# Fitting a nanobody to an Aha1-like domain

The surface covered by this nanobody has three parts: proline-containing loops, strands bearing both charged and hydrophobic side chains, and an adjoining helical face. It belongs to the target, Activator of Hsp90 ATPase homologue 1/2-like C-terminal domain-containing protein.

Target sequence: MSDPVAFDFAVDKAARTVTITREFDADLSLVWDAFTKAELLDQWLPPHPMTAKTKYQDFQVGGKRFYAMVSPAGEERWALQEYTAITPKTNFVLYNAFADKDENAELPGSEWNYTFSEQNGTTTVRISVYNESFERMERILEGFTTGMKMSLGNLDNLLTTLSGR

Starting nanobody: QVQLQESGGGLVQAGGSLRLSCAASGTTISDYYMGWYRQAPGKERELVAGIDRKGATFYADSVKSRFTISRDNAKNTVYLQMNSLKPEDTAVYYCAASEFLGWFFSYWGQGTQVTVSS

In silico complex, binder last:
């Protein structure tokens, strides 16, 4: 039996952190791959009708992922991510910033901390986002949570397809 | 502060038409990717139509050729013309503004109900 998808959103203003917790009816290895492999990320992360294209990804501490969200008309919005911690199938941390197509970062960015756990065939992902410019985060909180809910729903659909469920 | 206000919803017979409006304040809509989303009871919110900053449009397959999104920058307003309405188009329709990356810098209106009776 597939449980209803759980989604939780918490704001800690003193810590300048927003935390999203989401459950997926999929095993840990598959969910880990979906968050760490560019070919999977590009499939679920963009809300329709945006597409995503990863120019490169070096998934190791000190490595980077450089990718764009692309509009139907070909408008590009690039982001540059640097991996700062990786414990396979448990946790990874990255620093995320928007960038131009020459990889010049628009600072300050944000620190994203992903934690994975599994219980009874259900994988829980906890995403904690620390933003040095928390005032900006506060102005967009509703949109951020709505958009993350939509993207993580796309992931739920992808995981269903990949697992044959 | 960015605010989006939808209007133009209501009850309509199948085959009828409605035009939804989304008036924006606190920003200039041409700086945003604008979209209309809908949510039927018990269903996930889905994108129905979008218009990017250069004016290119997109439509969900379920509404293609029946709905038209447009933008009037002088009135700072986005429209959704809905023709040949079907009962399955019944939903709350939301206007949204985004700066790209989908969910980042997204602002939402409160929604307007569209009900299509058979």
């Amino acid at each position: 039996m597939s449980d209803p998808v759980a989604f939780d959103f918490a704001v800690d203003k003193a810590a300048r952190t927003v935390t999203i917790t989401r459950e997926f009816d999929a095993d840990l290895s598959l969910v880990w791959d979906a968050f760490t492999k560019a070919e999977l990320l590009d499939q679920w992360l963009p809300p329709h009708p945006m597409t995503a294209k990863t120019k490169y990804q070096d998934f190791q501490v000190g490595g980077k992922r450089f990718y764009a969200m692309v509009s139907p008309a070909g408008e590009e919005r690039w982001a540059l991510q640097e991996y700062t911690a990786i414990t396979p199938k448990t946790n990874f941390v990255l620093y995320n910033a928007f960038a131009d197509k020459d990889e010049n970062a628009e600072l300050p960015g944000s620190e994203w901390n992903y934690t994975f756990s599994e219980q009874n065939g259900t994988t829980t992902v906890r995403i904690s986002v620390y933003n040095e410019s928390f005032e900006r985060m506060e102005r967009i909180l509703e949109g951020f949570t709505t958009g993350m809910k939509m993207s993580l729903g796309n992931l739920d659909n992808l995981l269903t397809t990949l697992s044959g469920r | 502060q960015v605010q989006l206000q939808e209007s133009g919803g209501g009850l309509v017979q199948a085959g009828g038409s409605l035009r939804l409006s989304c008036a924006a304040s606190g920003t200039t809509i041409s700086d945003y990717y604008m979209g209309w989303y809908r949510q039927a009871p018990g269903k996930e919110r889905e994108l129905v139509a979008g218009i990017d900053r250069k004016g290119a449009t997109f439509y969900a397959d379920s509404v293609k050729s029946r709905f038209t999104i447009s933008r009037d920058n002088a009135k700072n307003t986005v429209y959704l013309q809905m023709n040949s309405l079907k009962p399955e188009d019944t939903a709350v329709y939301y206007c949204a503004a985004s700066e790209f990356l989908g969910w980042f810098f997204s602002y939402w209106g409160q929604g307007t109900q569209v009900t299509v009776s058979s």

Every complex here is a computer model, and every binding outcome is a prediction rather than a measurement. Each mutant is built from and compared with the incumbent, the best design so far. Substitutions always belong to the binder, whose three binding loops are CDR1, CDR2 and CDR3.

## CDR2 and CDR3 at the strands and loops

The first mutant carries L101Y and F104D in CDR3, where Leu101 rests against target Met69 and Arg77, and Phe104 against target Phe98. The pair is predicted to be neutral, so the starting design stays. Tyr101 gains a hydrogen bond to target Glu75, while Asp104 only grazes Phe98; a gain at one site may cancel a loss at the other.

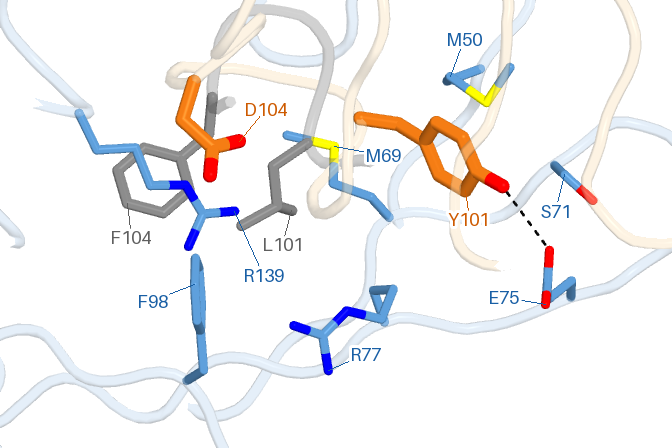
L101Y and F104D near target Met50, Glu75 and Phe98, with old side chains gray, new ones orange and target residues blue. The close-ups each come from a single predicted structure, whose polar contacts are dashed; the text goes by what most predictions agree on, which may be fewer bonds.

In CDR2, D52E, K54R and F58W come together. Asp52 hydrogen-bonds to target Ser71, Lys54 brushes target Glu75, and Phe58 covers target Pro49 and Pro72. The modelled interface improves, and this mutant becomes the incumbent. Glu52 keeps the Ser71 bond and adds one to the backbone of target Ala73, Arg54 forms a backbone hydrogen bond with Glu75, and Trp58 retains both prolines. Larger side chains may fit this loop more closely, though no substitution can be credited alone.

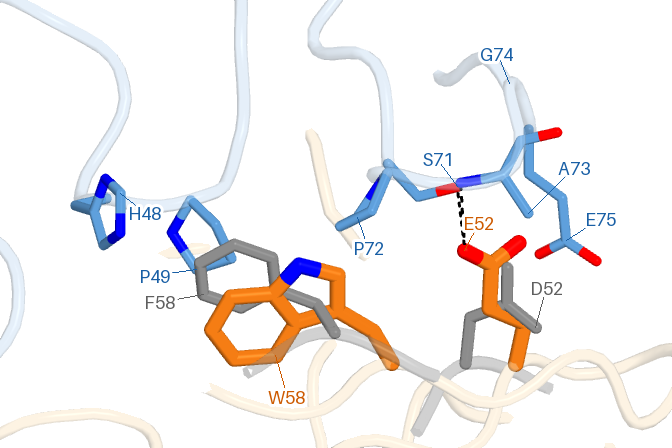
D52E and F58W beside target Pro49, Ser71, Pro72 and Ala73.

## CDR1 and the middle of CDR3

Y33S and L101A replace CDR1's Tyr33, which lies against target Met50, and Leu101, now against target Arg77. The mutant is predicted to bind more weakly. The binder shifts, Ala101 meets Met50, and Ser33 finds no stable partner, suggesting that the small side chains bury too little surface.

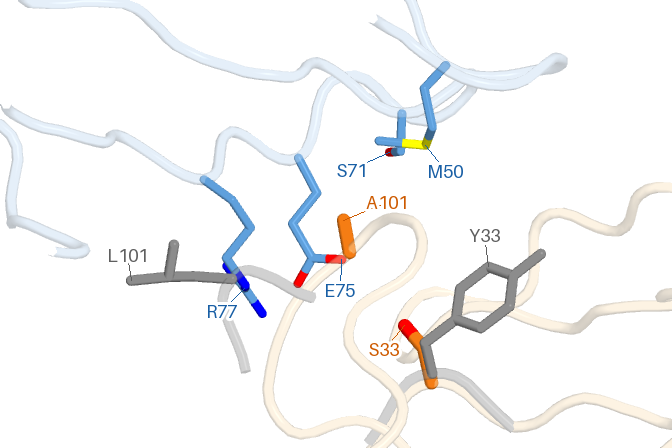
Y33S and L101A near target Met50 and Arg77, with the incumbent overlaid on the new pose.

The next pair, L101N and W103I, alters the residues touching target Arg77 and Pro47, respectively. It is predicted to impair binding severely. No reliable binding orientation emerges, so contacts cannot explain the result.

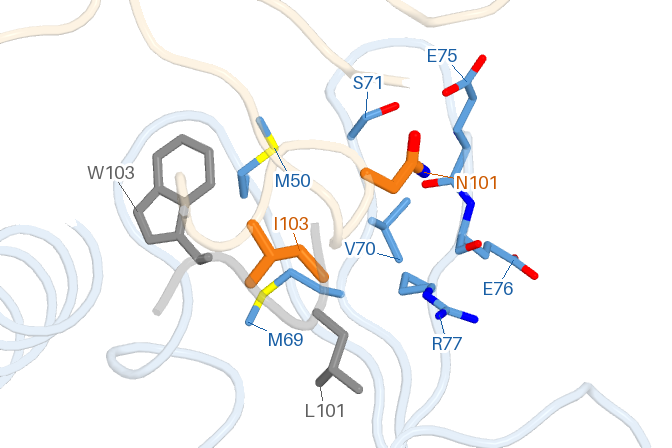
The L101N and W103I mutant placed in the incumbent's pose, near target Met50, Met69 and Arg77.

L101N next accompanies A56V and F105Y. Besides Leu101's contact with target Arg77, Ala56 in CDR2 skims target Ala73, and Phe105 leans on target Phe98. This combination is predicted to be deleterious. Val56 sits closer to Ala73 and Asn101 meets target Glu75, but these gains may not repay the lost Arg77 and Phe98 contacts.

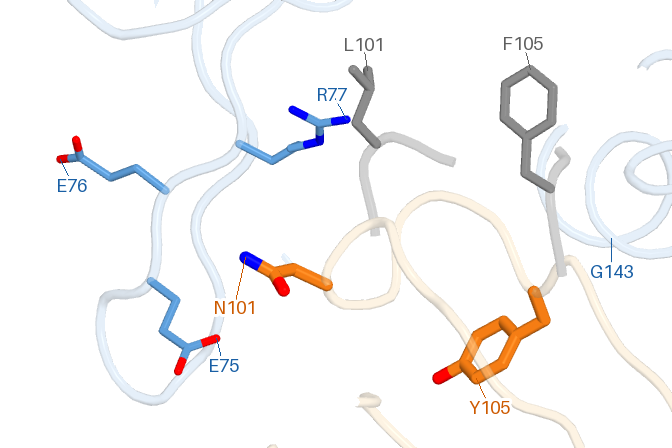
L101N and F105Y near target Glu75, Arg77 and Gly143, with the incumbent overlaid on the new pose.

Y33G, F105Y and S106D change the partners of target Met50 and Phe98, along with a serine lightly touching target Ile140 and Gly143. The modelled interface deteriorates. Gly33 has no lasting contact, and Tyr105 and Asp106 make only glancing ones. Uncovering Met50 is a plausible cost, as with Ser33.

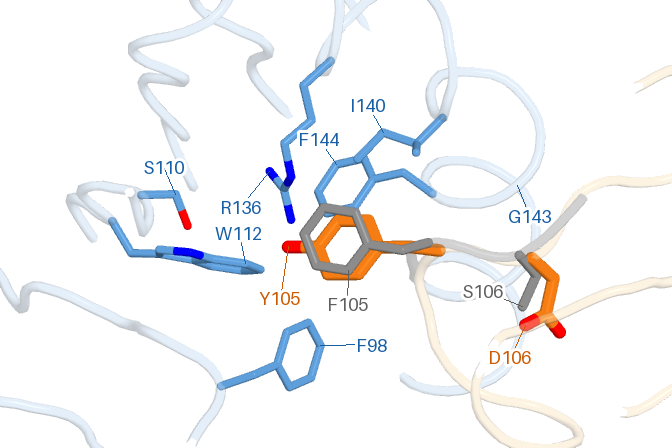
F105Y and S106D near target Phe98, Ile140 and Gly143.

Y33F and F105Y again substitute the residues against target Met50 and Phe98. The mutant is predicted to bind more tightly, and both substitutions are carried forward. Phe33 keeps Met50, while Tyr105 only brushes the helical face. Since F105Y also occurs in two mutants predicted to be weaker, a nonpolar ring at position 33 may be the useful feature, although it is not isolated.

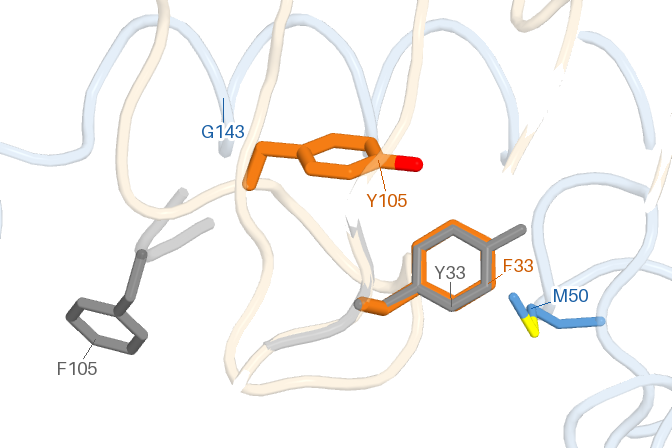
Y33F and F105Y with target Met50 and Gly143, the previous binder overlaid on the new pose.

## CDR3 across the strands

F100D and L101Y alter CDR3 neighbours: Phe100 touches target Phe98, and Leu101 now lies along target Glu75, Glu76 and Arg77. The pair is predicted to be beneficial and joins the incumbent. Asp100 stays against Phe98, while Tyr101 spans target Met50, Met69, Ser71, Glu75 and Arg77, hydrogen-bonding to Glu75. Binder Arg54 also gains a salt bridge to that glutamate. Tyrosine's ring and hydroxyl seem suited to this partly hydrophobic, partly polar patch; in the first mutant, F104D may have masked their value.

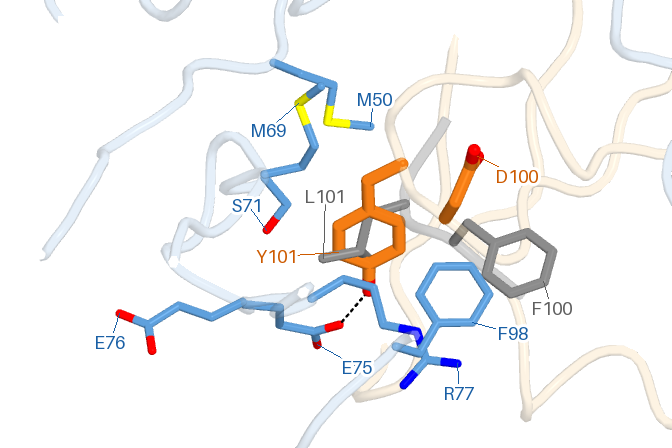
F100D and L101Y among target Met50, Met69, Glu75, Arg77 and Phe98.

W58V and Y101V put valines in place of that tyrosine and of the tryptophan covering target His48, Pro49 and Pro72. A much weaker binder is expected. The valines retain most of those neighbours, but the hydroxyl is gone, the binder moves, and its Arg53 and Arg54 lose backbone hydrogen bonds with target Glu75. The rings may help hold CDR2 in register.

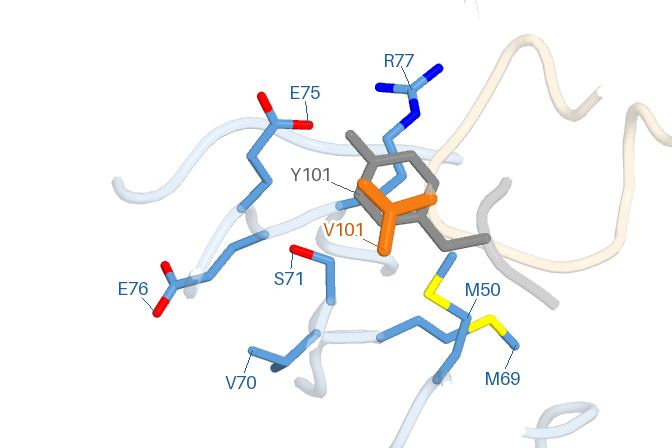
Y101V beside target Met50, Met69 and Glu75.

D100L and Y105F follow. Both original residues touch target Phe98; Tyr105 now also lies against target Arg136, Arg139 and Ile140 and hydrogen-bonds to target Ser110. The modelled interface deteriorates sharply. Leu100 turns to target Met69, Phe105 lacks the Ser110 bond, and binder Glu99 loses its salt bridge to Arg139. These polar links probably help position CDR3.

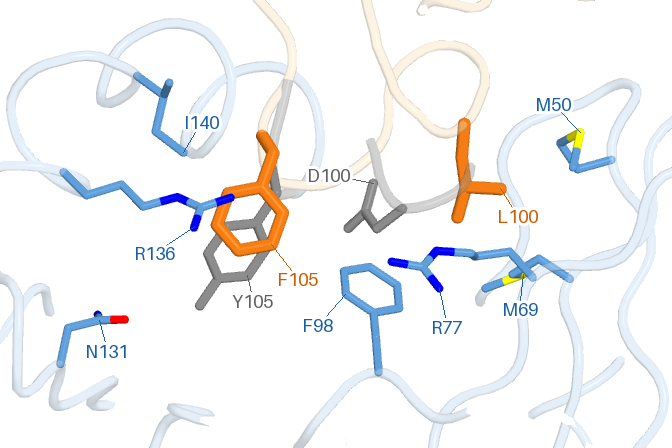
D100L and Y105F near target Met69, Phe98 and Ile140.

E99R, D100K and Y101P rewrite a continuous stretch. Glu99 pairs with target Arg139 and makes a backbone hydrogen bond with target Arg77, Asp100 adjoins target Phe98, and Tyr101 covers the patch around target Met69. Binding is predicted to be far weaker. In the displaced complex, Arg99 has no steady partner, and Lys100 and Pro101 lie against Arg77. Positive charges probably suit these target arginines poorly, and proline may distort the loop.

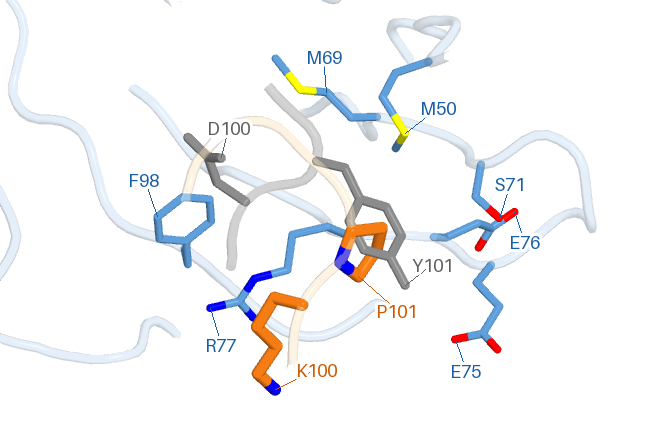
D100K and Y101P near target Met50, Arg77 and Phe98.

D100K and Y105F revisit the aspartate beside target Phe98 and the tyrosine bonded to target Ser110. Together they are predicted to be strongly deleterious. The binder changes position, leaving Lys100 just brushing target Arg77, and Phe105 target Gly143. Charge reversal and loss of the hydroxyl could both contribute.

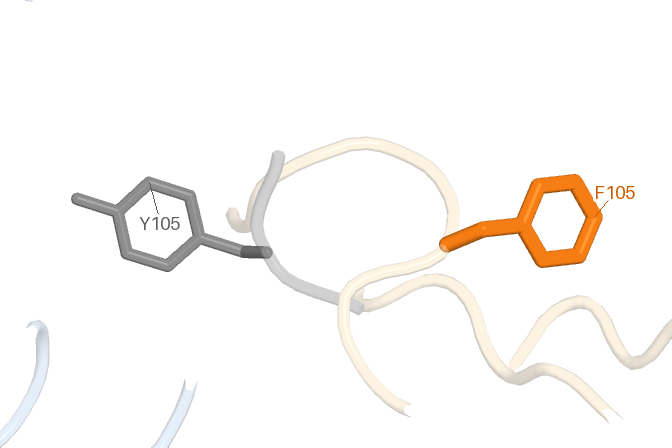
Y105F with the incumbent overlaid on the new pose and no target residue near enough to draw.

With E99W and Y105V, the residues replaced are those bonded to target Arg139 and Ser110. The substitutions are predicted to impair binding greatly. The complex rearranges: Trp99 keeps the backbone bond with target Arg77 but cannot form a salt bridge, and Val105 reaches only target Gly143. Hydrophobic contact appears a poor replacement for these polar anchors.

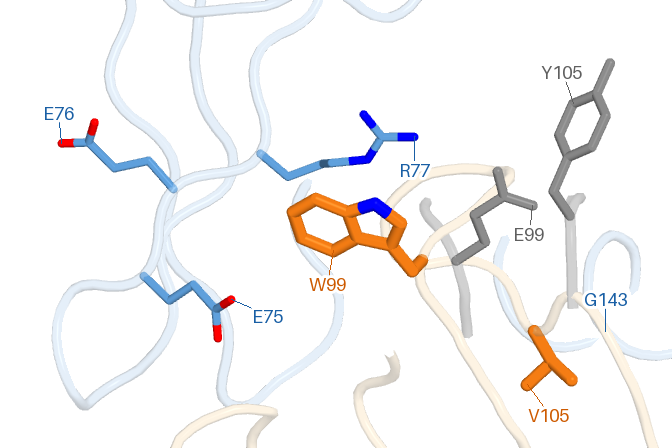
E99W and Y105V near target Arg77 and Gly143, with the incumbent overlaid on the new pose.

## Around target Glu75 and the helical face

R53D, R54K and G102T replace two arginines salt-bridged to target Glu75 and a glycine skimming target Pro47, Met69, Gly147 and Ser151. The mutant is expected to be a far weaker binder. Lys54 keeps a salt bridge, but Asp53 sets a negative charge beside Glu75. Thr102 meets Met69, while binder Tyr101 loses that contact and its hydrogen bond. Repulsion and crowding are both plausible causes.

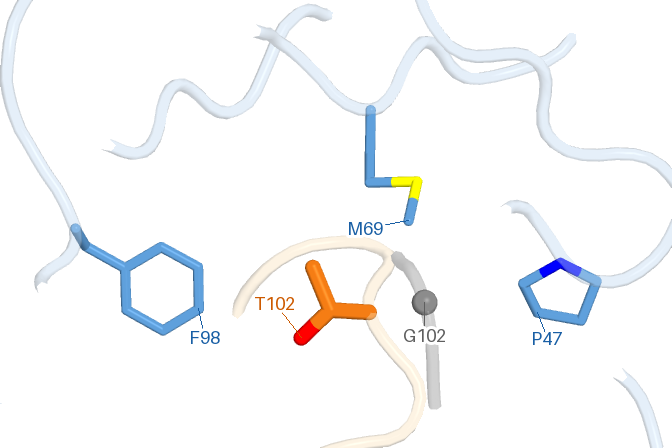
G102T beside target Pro47, Met69 and Phe98.

F33Y, F104L and S106Y span two loops. Phe33 touches target Met50; Phe104 now nestles among target Leu45, Trp112, Phe144, Gly147 and Met148; and Ser106 shares a backbone hydrogen bond with target Gly143. The modelled interface deteriorates. Tyr33 keeps Met50, but Leu104 reaches less of the pocket, and positions 104 and 106 lose their backbone bonds to the helix. Leucine may be too small to seat the loop there.

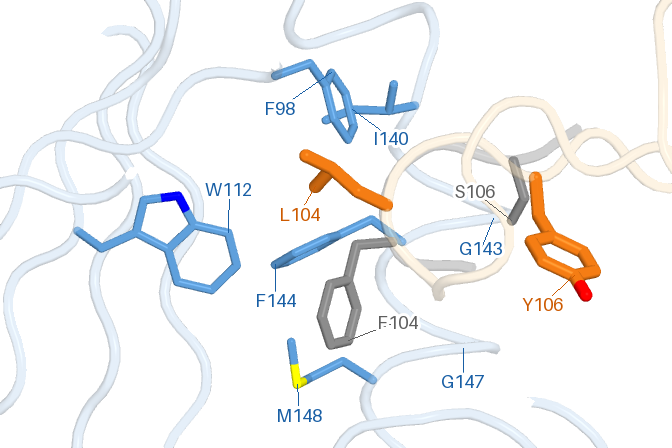
F104L and S106Y near target Trp112, Gly143, Phe144 and Met148.

E52Y and Y101F exchange side chains that hydrogen-bond to the target, Glu52 with Ser71 and Ala73, and Tyr101 with Glu75. The mutant is predicted to bind much more weakly. Both new rings find contacts, Tyr52 against target Pro49, Ser71 and Pro72, but those bonds vanish and the binder shifts. Packing alone apparently cannot preserve its orientation.

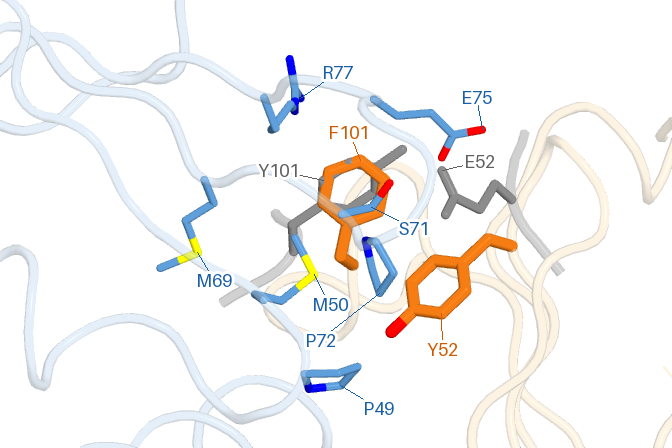
E52Y and Y101F among target Pro49, Ser71, Pro72 and Glu75.

F33Y and Y101W enlarge two rings that share target Met50. They are predicted to impair binding markedly. Tyr33 keeps its partner in an altered pose, whereas Trp101 contacts only target Glu76 and Arg77. The indole may be too bulky for the tyrosine's site.

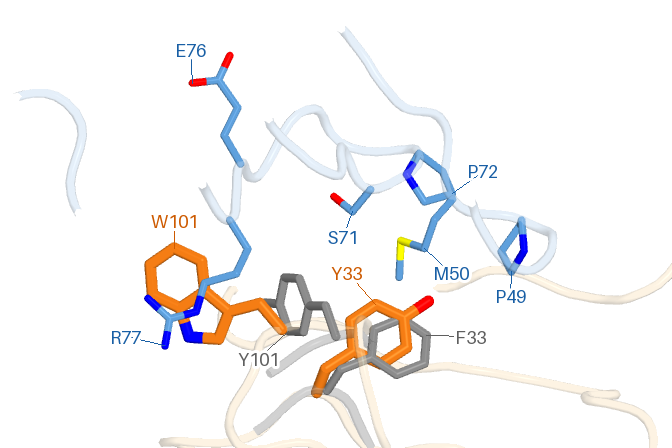
F33Y and Y101W near target Met50, Glu76 and Arg77, with the incumbent overlaid on the new pose.

W103F and S106Y replace the tryptophan against target Pro47 and Met150 and the serine bonded to target Gly143. The modelled interface deteriorates greatly. Phe103 moves to target Leu45, Tyr67 and Met69, Tyr106 loses the backbone bond, and binder Tyr105 no longer bonds to target Ser110. Either change in size could unsettle CDR3.

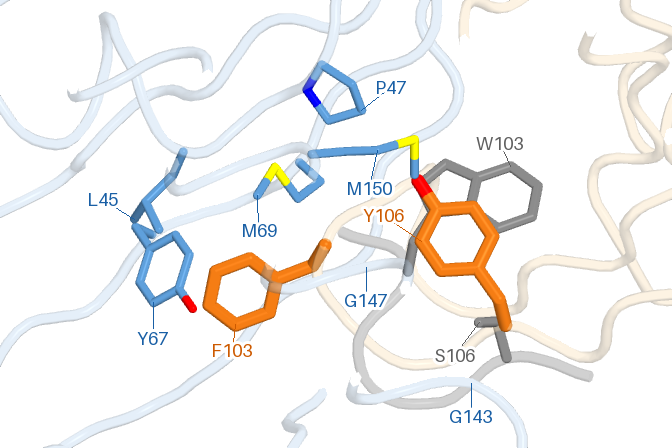
W103F and S106Y near target Leu45, Pro47, Gly143 and Met150.

## The interface as a whole

The best design carries Y33F, D52E, K54R, F58W, F100D, L101Y and F105Y. It is predicted to bind far more tightly than the starting nanobody, and its interface is modelled with confidence.

Its sequence: QVQLQESGGGLVQAGGSLRLSCAASGTTISDYFMGWYRQAPGKERELVAGIERRGATWYADSVKSRFTISRDNAKNTVYLQMNSLKPEDTAVYYCAASEDYGWFYSYWGQGTQVTVSS

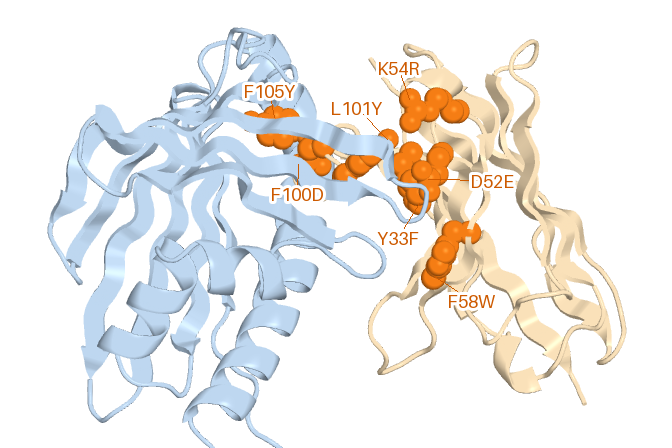
The final complex, with the target pale blue, the binder pale orange and the substituted side chains as orange spheres.

Because substitutions came in groups, preferences at single positions remain inferences. In CDR1 and CDR2, the predictions favor a nonpolar ring at 33 against target Met50, a broad aromatic at 58 over target Pro49 and Pro72, glutamate at 52 to reach target Ser71 and Ala73, and arginines at 53 and 54 around target Glu75.

In CDR3, they favor acidic residues at 99 and 100, with Glu99 pairing with target Arg139, and tyrosines at 101 and 105 that combine ring contact with hydrogen bonds to target Glu75 and Ser110. Along the helical face, they favor tryptophan at 103, phenylalanine in the hydrophobic pocket at 104, and small residues at 102 and 106.

The predictions disfavor shrinking the aromatic anchors, reversing the charges at 53, 99 or 100, removing the hydroxyls at 101 and 105, and adding bulk at 102 or 106 or beyond tyrosine at 101.